# Mutating a minibinder against a Myxococcota peptidyl-prolyl cis-trans isomerase

Target isomerase: MSQSIAEGMVVGYRFTMIRREDGEELGGSPDGETDFYLHGAENIPPGLEAGLEGHKVGDKFQIDVDAAEGFGDRQDIEPIQVERSQFGEGDELEVGASVVAESDDGEPFLLFVVDFDDDKVVLDPNHPLAGVDLRFDVEVVSVRDATESEREHGHPHEGHHHHDH

Starting binder: MRNLPDDLSPEGRERSERAAAESETGRPPVIPGERGFFYLADVNRRGRLIVLEMTPREAWMVVMAERLPR

Structure prediction before any mutation:
């Protein structure tokens, strides 16, 4: 019999994110691929994790996740404009791309591309989905106990997180 | 050197640099570390390596942003 999703388990799942305001599909698991997370280890947003609790392999269901339990509320921080020339001519910019920036004292921080043209790029510290109420259409593909190493590291060892450039 | 993560060894740094150089878009990839963190590495305007340390949740969110439709 399949195990129910609980703390200490590695869960394989597939999903589509849908913006609840207008029903637009926002992406999700790539075709033919399964995403993995370690339940109870803060790998995924808290509202999504809570909705997955107790489910079993083969379950298909929807989880509504308000922004506060999803990608977070939108912070009132002004976007930053920079010259396009700060990016290499071979760099392809896309809306949603992450950019690592450096503060005046050398601390790295994350920005997201929200707009650009030939002259400038607009960067936002808010995640593109910050402030968005979501619905996840989910299928549970696998559930297993984490290994000791996975529990120690706080995330699964399944290999899809770093190869798909 | 200010509180760099332990799993950003010389080998980890080389792996991050190689992954970034192999990207067709020039974007640095999200790299898992040995101590339960994930990393983005880039080179600043002074030619210096910048490494952002992320929790698994933060790394997940970065990947989701990359998956958004254009």

All structures and binding effects here are model predictions, not experimental findings.

## Candidate 1

Bottom line on G12A with E66D: predicted binding is essentially unaffected, so the starting design remains the running best. Binder position 12, in the first helix, stays off the target. E66, in the second helix, only grazes target G96 and S98, and the shorter aspartate makes no lasting contact here.

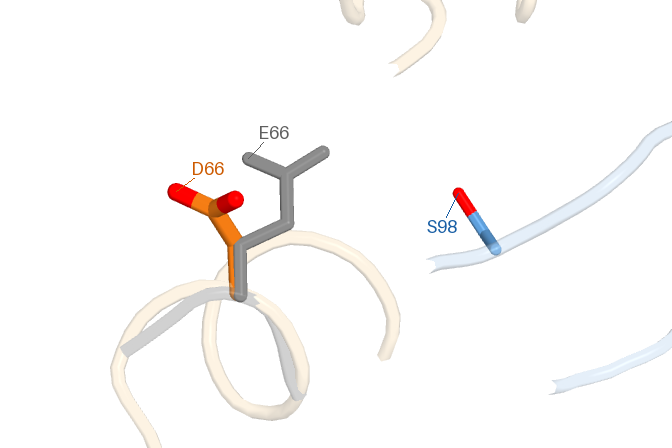
E66D near target S98, with the old side chain gray, the new one orange and target residues blue. Dashes in these pictures mark polar contacts in a single prediction; a bond that most other predictions lack is treated as absent in the text.

## Candidate 2

The predicted effect of R27D, R57K, A65P and R67W on binding is strongly negative. No reliable complex emerges, so the new contacts are unknown. Tryptophan cannot reproduce binder R67's salt bridge to target D35. Proline may also distort the second helix where A65 rests against target F112, H127 and P128.

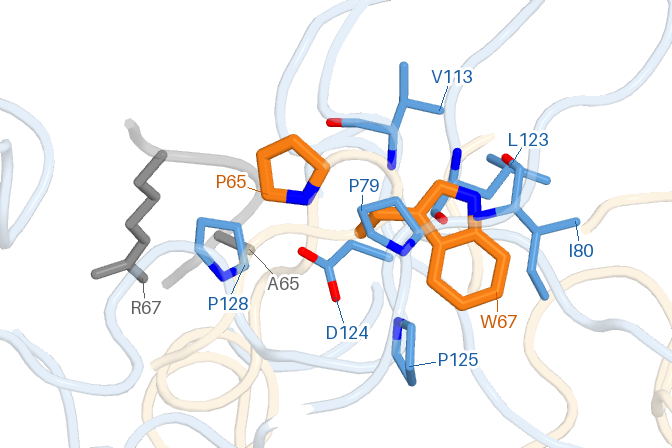
R67W and A65P laid onto the earlier pose, with target residues including D124, P125 and P128.

## Candidate 3

The computed binding outcome for L40F, W60G, A65Q and R70K, compared with the running best, is a large loss. The model cannot settle on a bound arrangement. Binder W60 ordinarily hydrogen-bonds to target Y13 and fills a hydrophobic pocket lined by F15, I44, P45, L48, F71 and F136. Glycine would leave that pocket empty, making it the leading suspect among the four mutations.

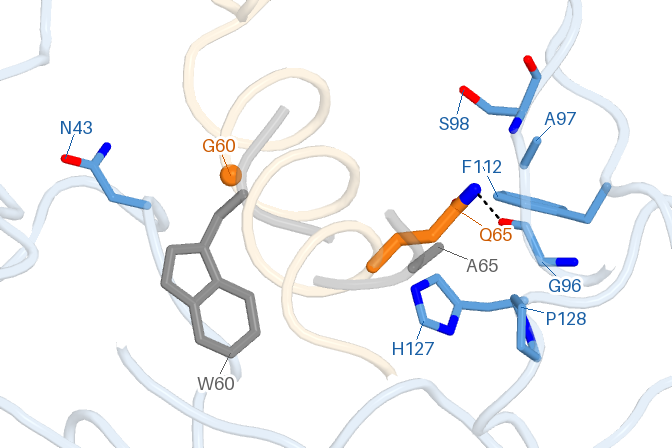
W60G and A65Q, with target residues including N43, F112, H127 and P128.

## Candidate 4

Against the target, the V30A, N44A, L52K and R57P variant is predicted to perform far worse than the running best, with no dependable placement. Alanine cannot keep binder N44's hydrogen bond to target E102, and lysine puts a charge where L52 meets target V100, P108 and L110. Proline also lacks an amide hydrogen, which may matter because binder R57 bonds backbone to backbone with target E42.

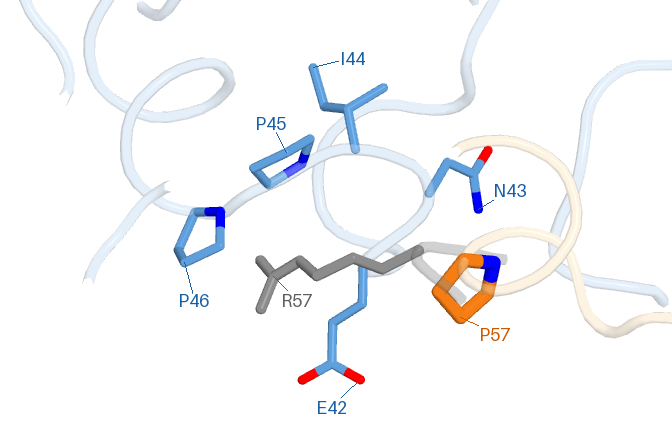
R57P beside target E42, N43, I44, P45 and P46.

## Candidate 5

Entry for F38S, L40V, R67I and L68K: a large predicted regression from the running best. The binder shifts, and its smaller strand residues S38 and V40 lose target H155 and V100, respectively. Binder I67 touches target G27 and G28 but gives up arginine's salt bridge to D35 and hydrogen bond to the G28 backbone. Binder K68 trades the nonpolar target residues L26, P128 and L129 for a salt bridge with E94, apparently too little compensation.

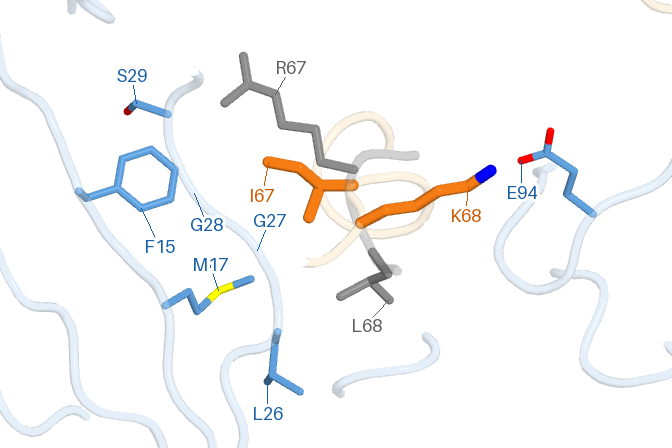
R67I and L68K, with target residues including L26, G27, G28 and E94.

## Candidate 6

Bottom line on R46Q, M61Y, V62P and R67K: much poorer predicted binding, without a trustworthy complex. Binder M61 lies against target F71, where a rigid tyrosine might fit badly, and V62P introduces a proline mid-helix. R67K keeps the charge that suits target D35, but its own effect cannot be separated from the rest.

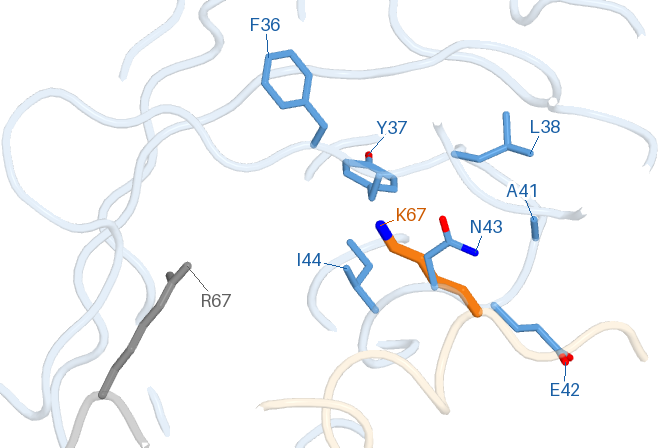
R67K laid onto the earlier pose, with target residues including F36, Y37 and L38.

## Candidate 7

The effect of R2Q, V30N, L52Y and R67D on modelled binding is sharply negative, and the binder's placement is uncertain. Binder R2 and V30 have no regular target partners to lose. R67D would replace the salt bridge to target D35 with like charges, while L52Y may crowd the surface around target P108.

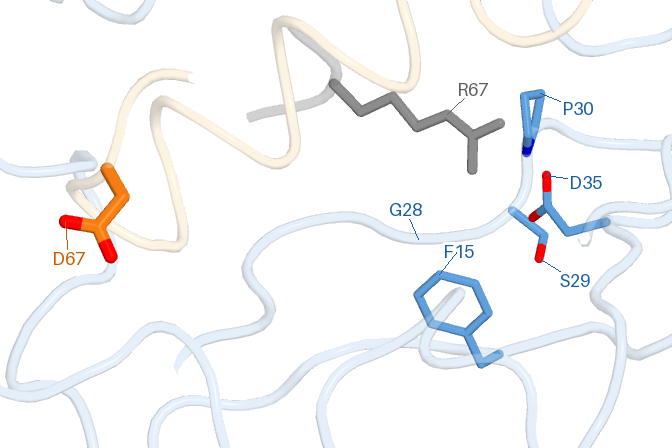
R67D laid onto the earlier pose, near target F15, G28, S29, P30 and D35.

## Candidate 8

The predicted binding outcome for D42H, V43L, E66D and P69A, measured against the running best, is a gain, and all four are carried forward. Binder D66 now hydrogen-bonds to both the side chain and backbone of target S98. Binder A69 lies against target G96 and A97, whereas proline touched L26. In the binder's third strand, H42 brushes target V100 and L43 makes no lasting contact.

E66D formed no such bonds in candidate 1, so it seems to depend on its neighbors. Replacing the rigid proline may let the end of the helix settle against the target strand, although no mutation is tested alone.

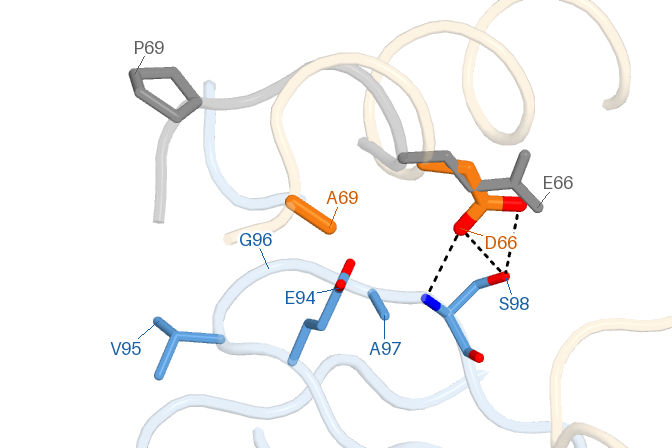
P69A and E66D near target G96, A97 and S98, with the old binder laid onto the new pose.

## Candidate 9

Against the target, the G26H and H42F variant is expected to perform on par with the running best, and is not kept. Binder loop residue H26 reaches target F87 and hydrogen-bonds to D91 and the V100 backbone, while F42 sits more firmly on target V100. Elsewhere, binder R45, L52 and R57 lose contact with target S85, V100 and P46, respectively, which may cancel the additions.

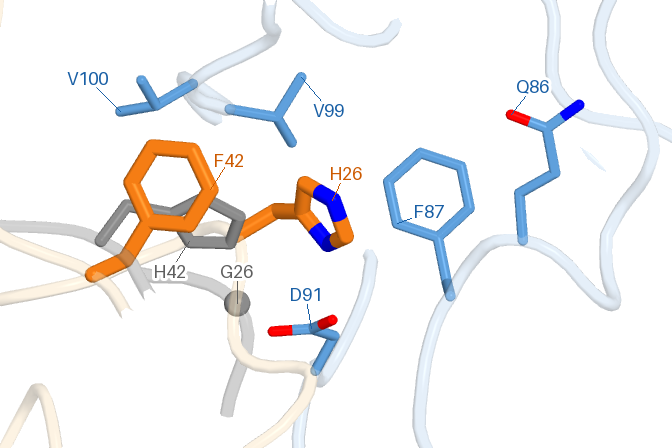
G26H and H42F near target F87, D91 and V100, with the old binder laid onto the new pose.

## Candidate 10

Entry for R57L: no appreciable predicted change from the running best, which keeps its arginine. Leucine preserves the backbone hydrogen bond with target E42 and still lies against I44 and P45, though the bond to the I44 backbone disappears. This single mutation suggests that binder position 57 needs no positive charge, and that its backbone and nonpolar bulk do most of the work.

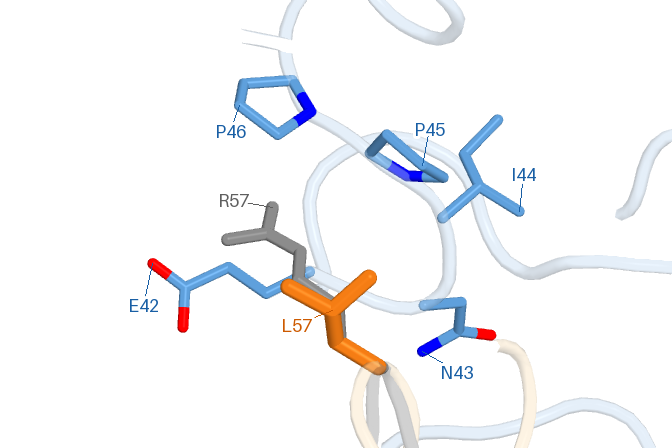
R57L alongside target E42, N43, I44, P45 and P46.

## Candidate 11

Bottom line on F38L, M61R, R67S and L68G: far poorer predicted binding, with no credible bound structure. Three of these mutations alter the binder's second helix. Arginine brings charge next to target F71, serine cannot form the salt bridge to target D35, and glycine removes the side chain that covers target M17, L26 and L129. Any of them could contribute.

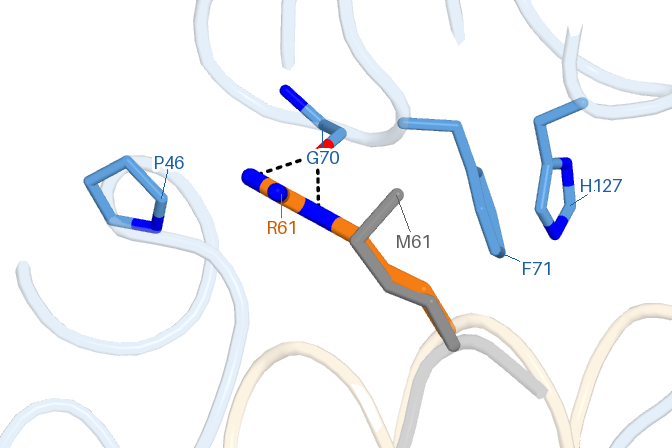
M61R with target P46, G70, F71 and H127.

## Candidate 12

The computed effect of R35E, R57Y, L68F and A69V on binding is strongly negative. Binder Y57 gains a hydrogen bond to the target G70 backbone but loses those to E42 and I44. Binder F68 no longer reaches target M17, V69 moves from target G96 and A97 to L26, and E35 loses a faint contact with target H153. Binder W60 also parts from target F15, suggesting that the bulkier residues unseat the helix.

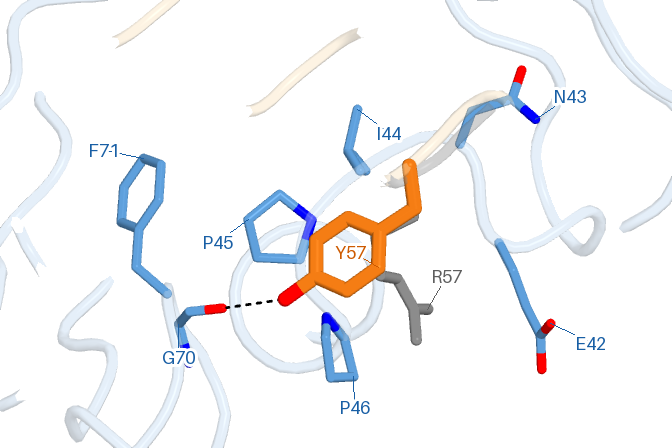
R57Y with target residues including E42, I44, P45 and G70.

## Candidate 13

The modelled binding outcome for R27W and F38L, relative to the running best, is a loss. Binder loop residue R27 forms a salt bridge with target E94 and touches A97, but tryptophan instead meets target N43 as the binder shifts. Binder L38 still reaches target H155. The backbone bonds from binder E34 and G36 to target H153 vanish, so the displacement may matter more than any single contact.

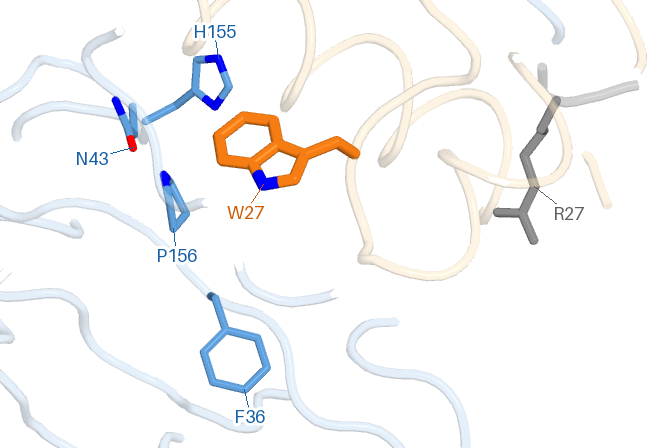
R27W near target F36, N43, H155 and P156, with the old binder laid onto the new pose.

## Candidate 14

Against the target, the R35P and F37N variant is predicted to perform worse than the running best. Binder position 35 only skims target H153 before and after, and N37 gives up phenylalanine's light touch on target H155. The effect may be indirect, through a reshaped loop and strand: binder E34 loses its bond to target H153, and R27 its salt bridge to target E94.

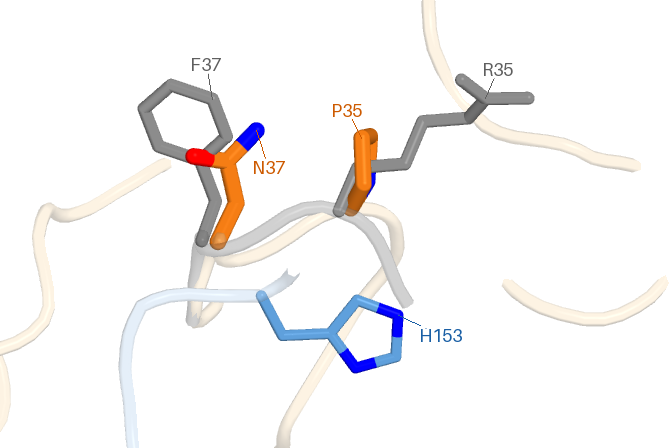
R35P and F37N near target H153.

## Candidate 15

Entry for G12A and P29V: a predicted improvement on the running best, and both are kept. Neither position holds a target contact before or after. Elsewhere, binder M1 and N3 gain target L110 and P108, and T25 bonds to the target E92 backbone, while the bonds to target H153 and R27's salt bridge to target E94 are lost.

Alanine suits a helix and valine a strand, so the binder's own fold may benefit. G12A brought no gain in candidate 1, which hints at P29V, but the background differs.

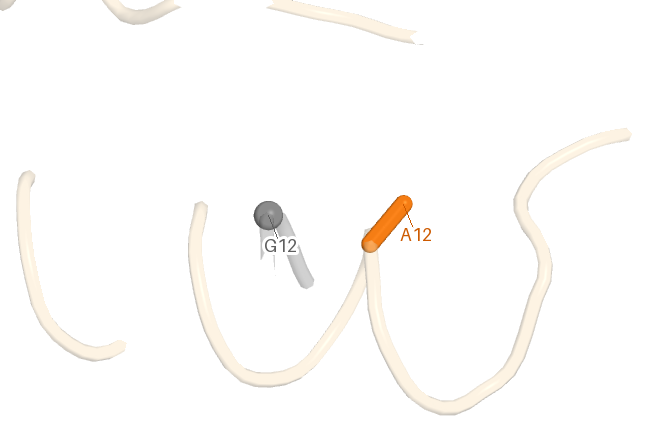
G12A with the old binder laid onto the new pose, and no target residue close enough to draw.

## Candidate 16

Bottom line on P5S: improved predicted binding, making this the running best. Neither proline nor serine at this binder loop position maintains contact with the target, so the contacts do not explain the gain. A more flexible loop might help the nearby N-terminal strand settle.

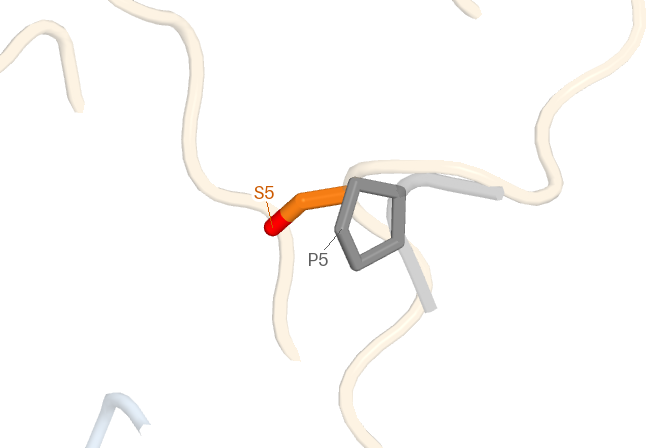
P5S, with no target residue close enough to draw.

## Candidate 17

The expected effect of N44Y and L52R on binding is strongly negative. Binder Y44 loses asparagine's hydrogen bond to target E102 and only brushes Q86 and V100. Binder R52 keeps target P108 but loses F109, placing a charge on a largely nonpolar surface. A salt bridge gained between binder R48 and target E102 appears insufficient to compensate.

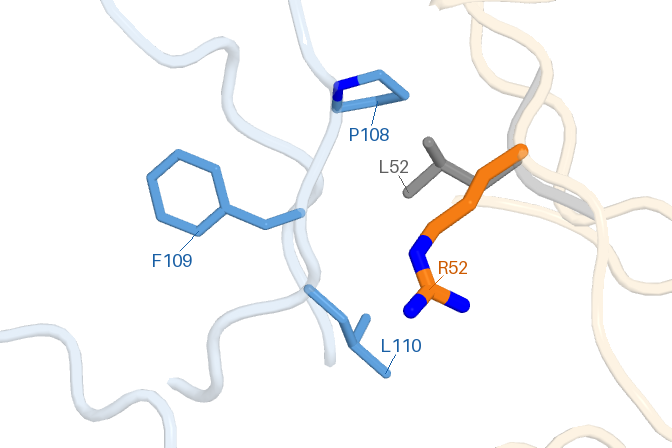
L52R beside target P108, F109 and L110.

## Candidate 18

The predicted binding outcome for R57N and A65H, compared with the running best, is a loss. Binder N57 keeps the backbone bond with target E42 but, unlike leucine earlier, offers little nonpolar surface, and among its neighbors it rests only on target I44. Binder H65 gains a hydrogen bond to the target G96 backbone while losing F112. Binder M64 and L68 also lose target F71 and L129, respectively, so histidine may be wedging the helix away.

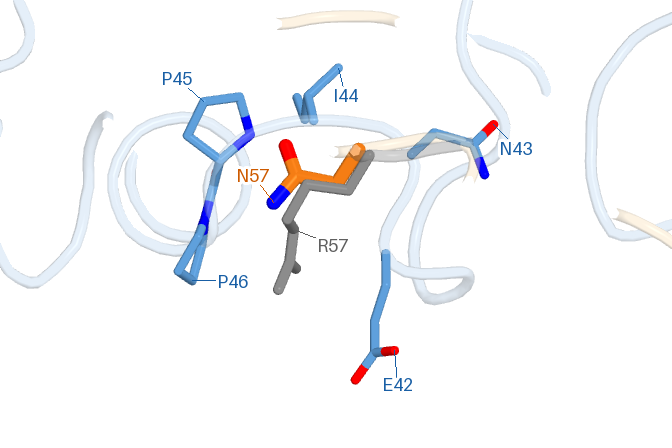
R57N next to target E42, N43, I44, P45 and P46.

## What this target wants from a binder

The overall best is candidate 16, which carries P5S, G12A, P29V, D42H, V43L, E66D and P69A. It is predicted to bind far better than the starting design, with a confidently modelled interface.

Final binder: MRNLSDDLSPEARERSERAAAESETGRPVVIPGERGFFYLAHLNRRGRLIVLEMTPREAWMVVMADRLAR

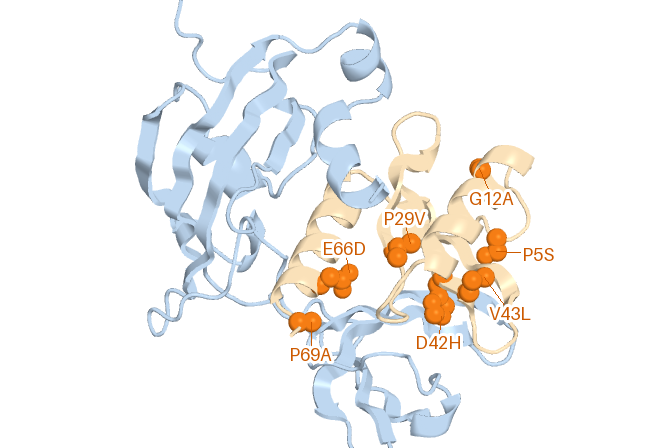
The whole final complex, with the target pale blue, the binder pale orange and side chains that differ from the start as orange spheres.

The predictions favor an intact second helix, anchored by binder W60 in the target's hydrophobic pocket, with nonpolar M61, M64 and L68 around it and a small A65 against target F112, H127 and P128. Binder position 57 accepts arginine or leucine, both of which keep the backbone bond to target E42. Toward the helix end, the favored arrangement pairs binder R67 with target D35, D66 with target S98, and a small A69 with target G96 and A97.

On the binder's sheet, the predictions favor nonpolar L40, I50 and L52 against the target surface spanning V100 and P108 to L110, along with F38 at target H155 and a hydrogen-bonding N44 at target E102. Positions off the interface, such as binder 5, are also worth varying.

The predictions disfavor prolines within the second helix, emptying the tryptophan pocket, charges on nonpolar patches, extra bulk at binder 65 and losing R67. Most of that evidence comes from combined mutations, so it points to likely risks without fixing the cost of each.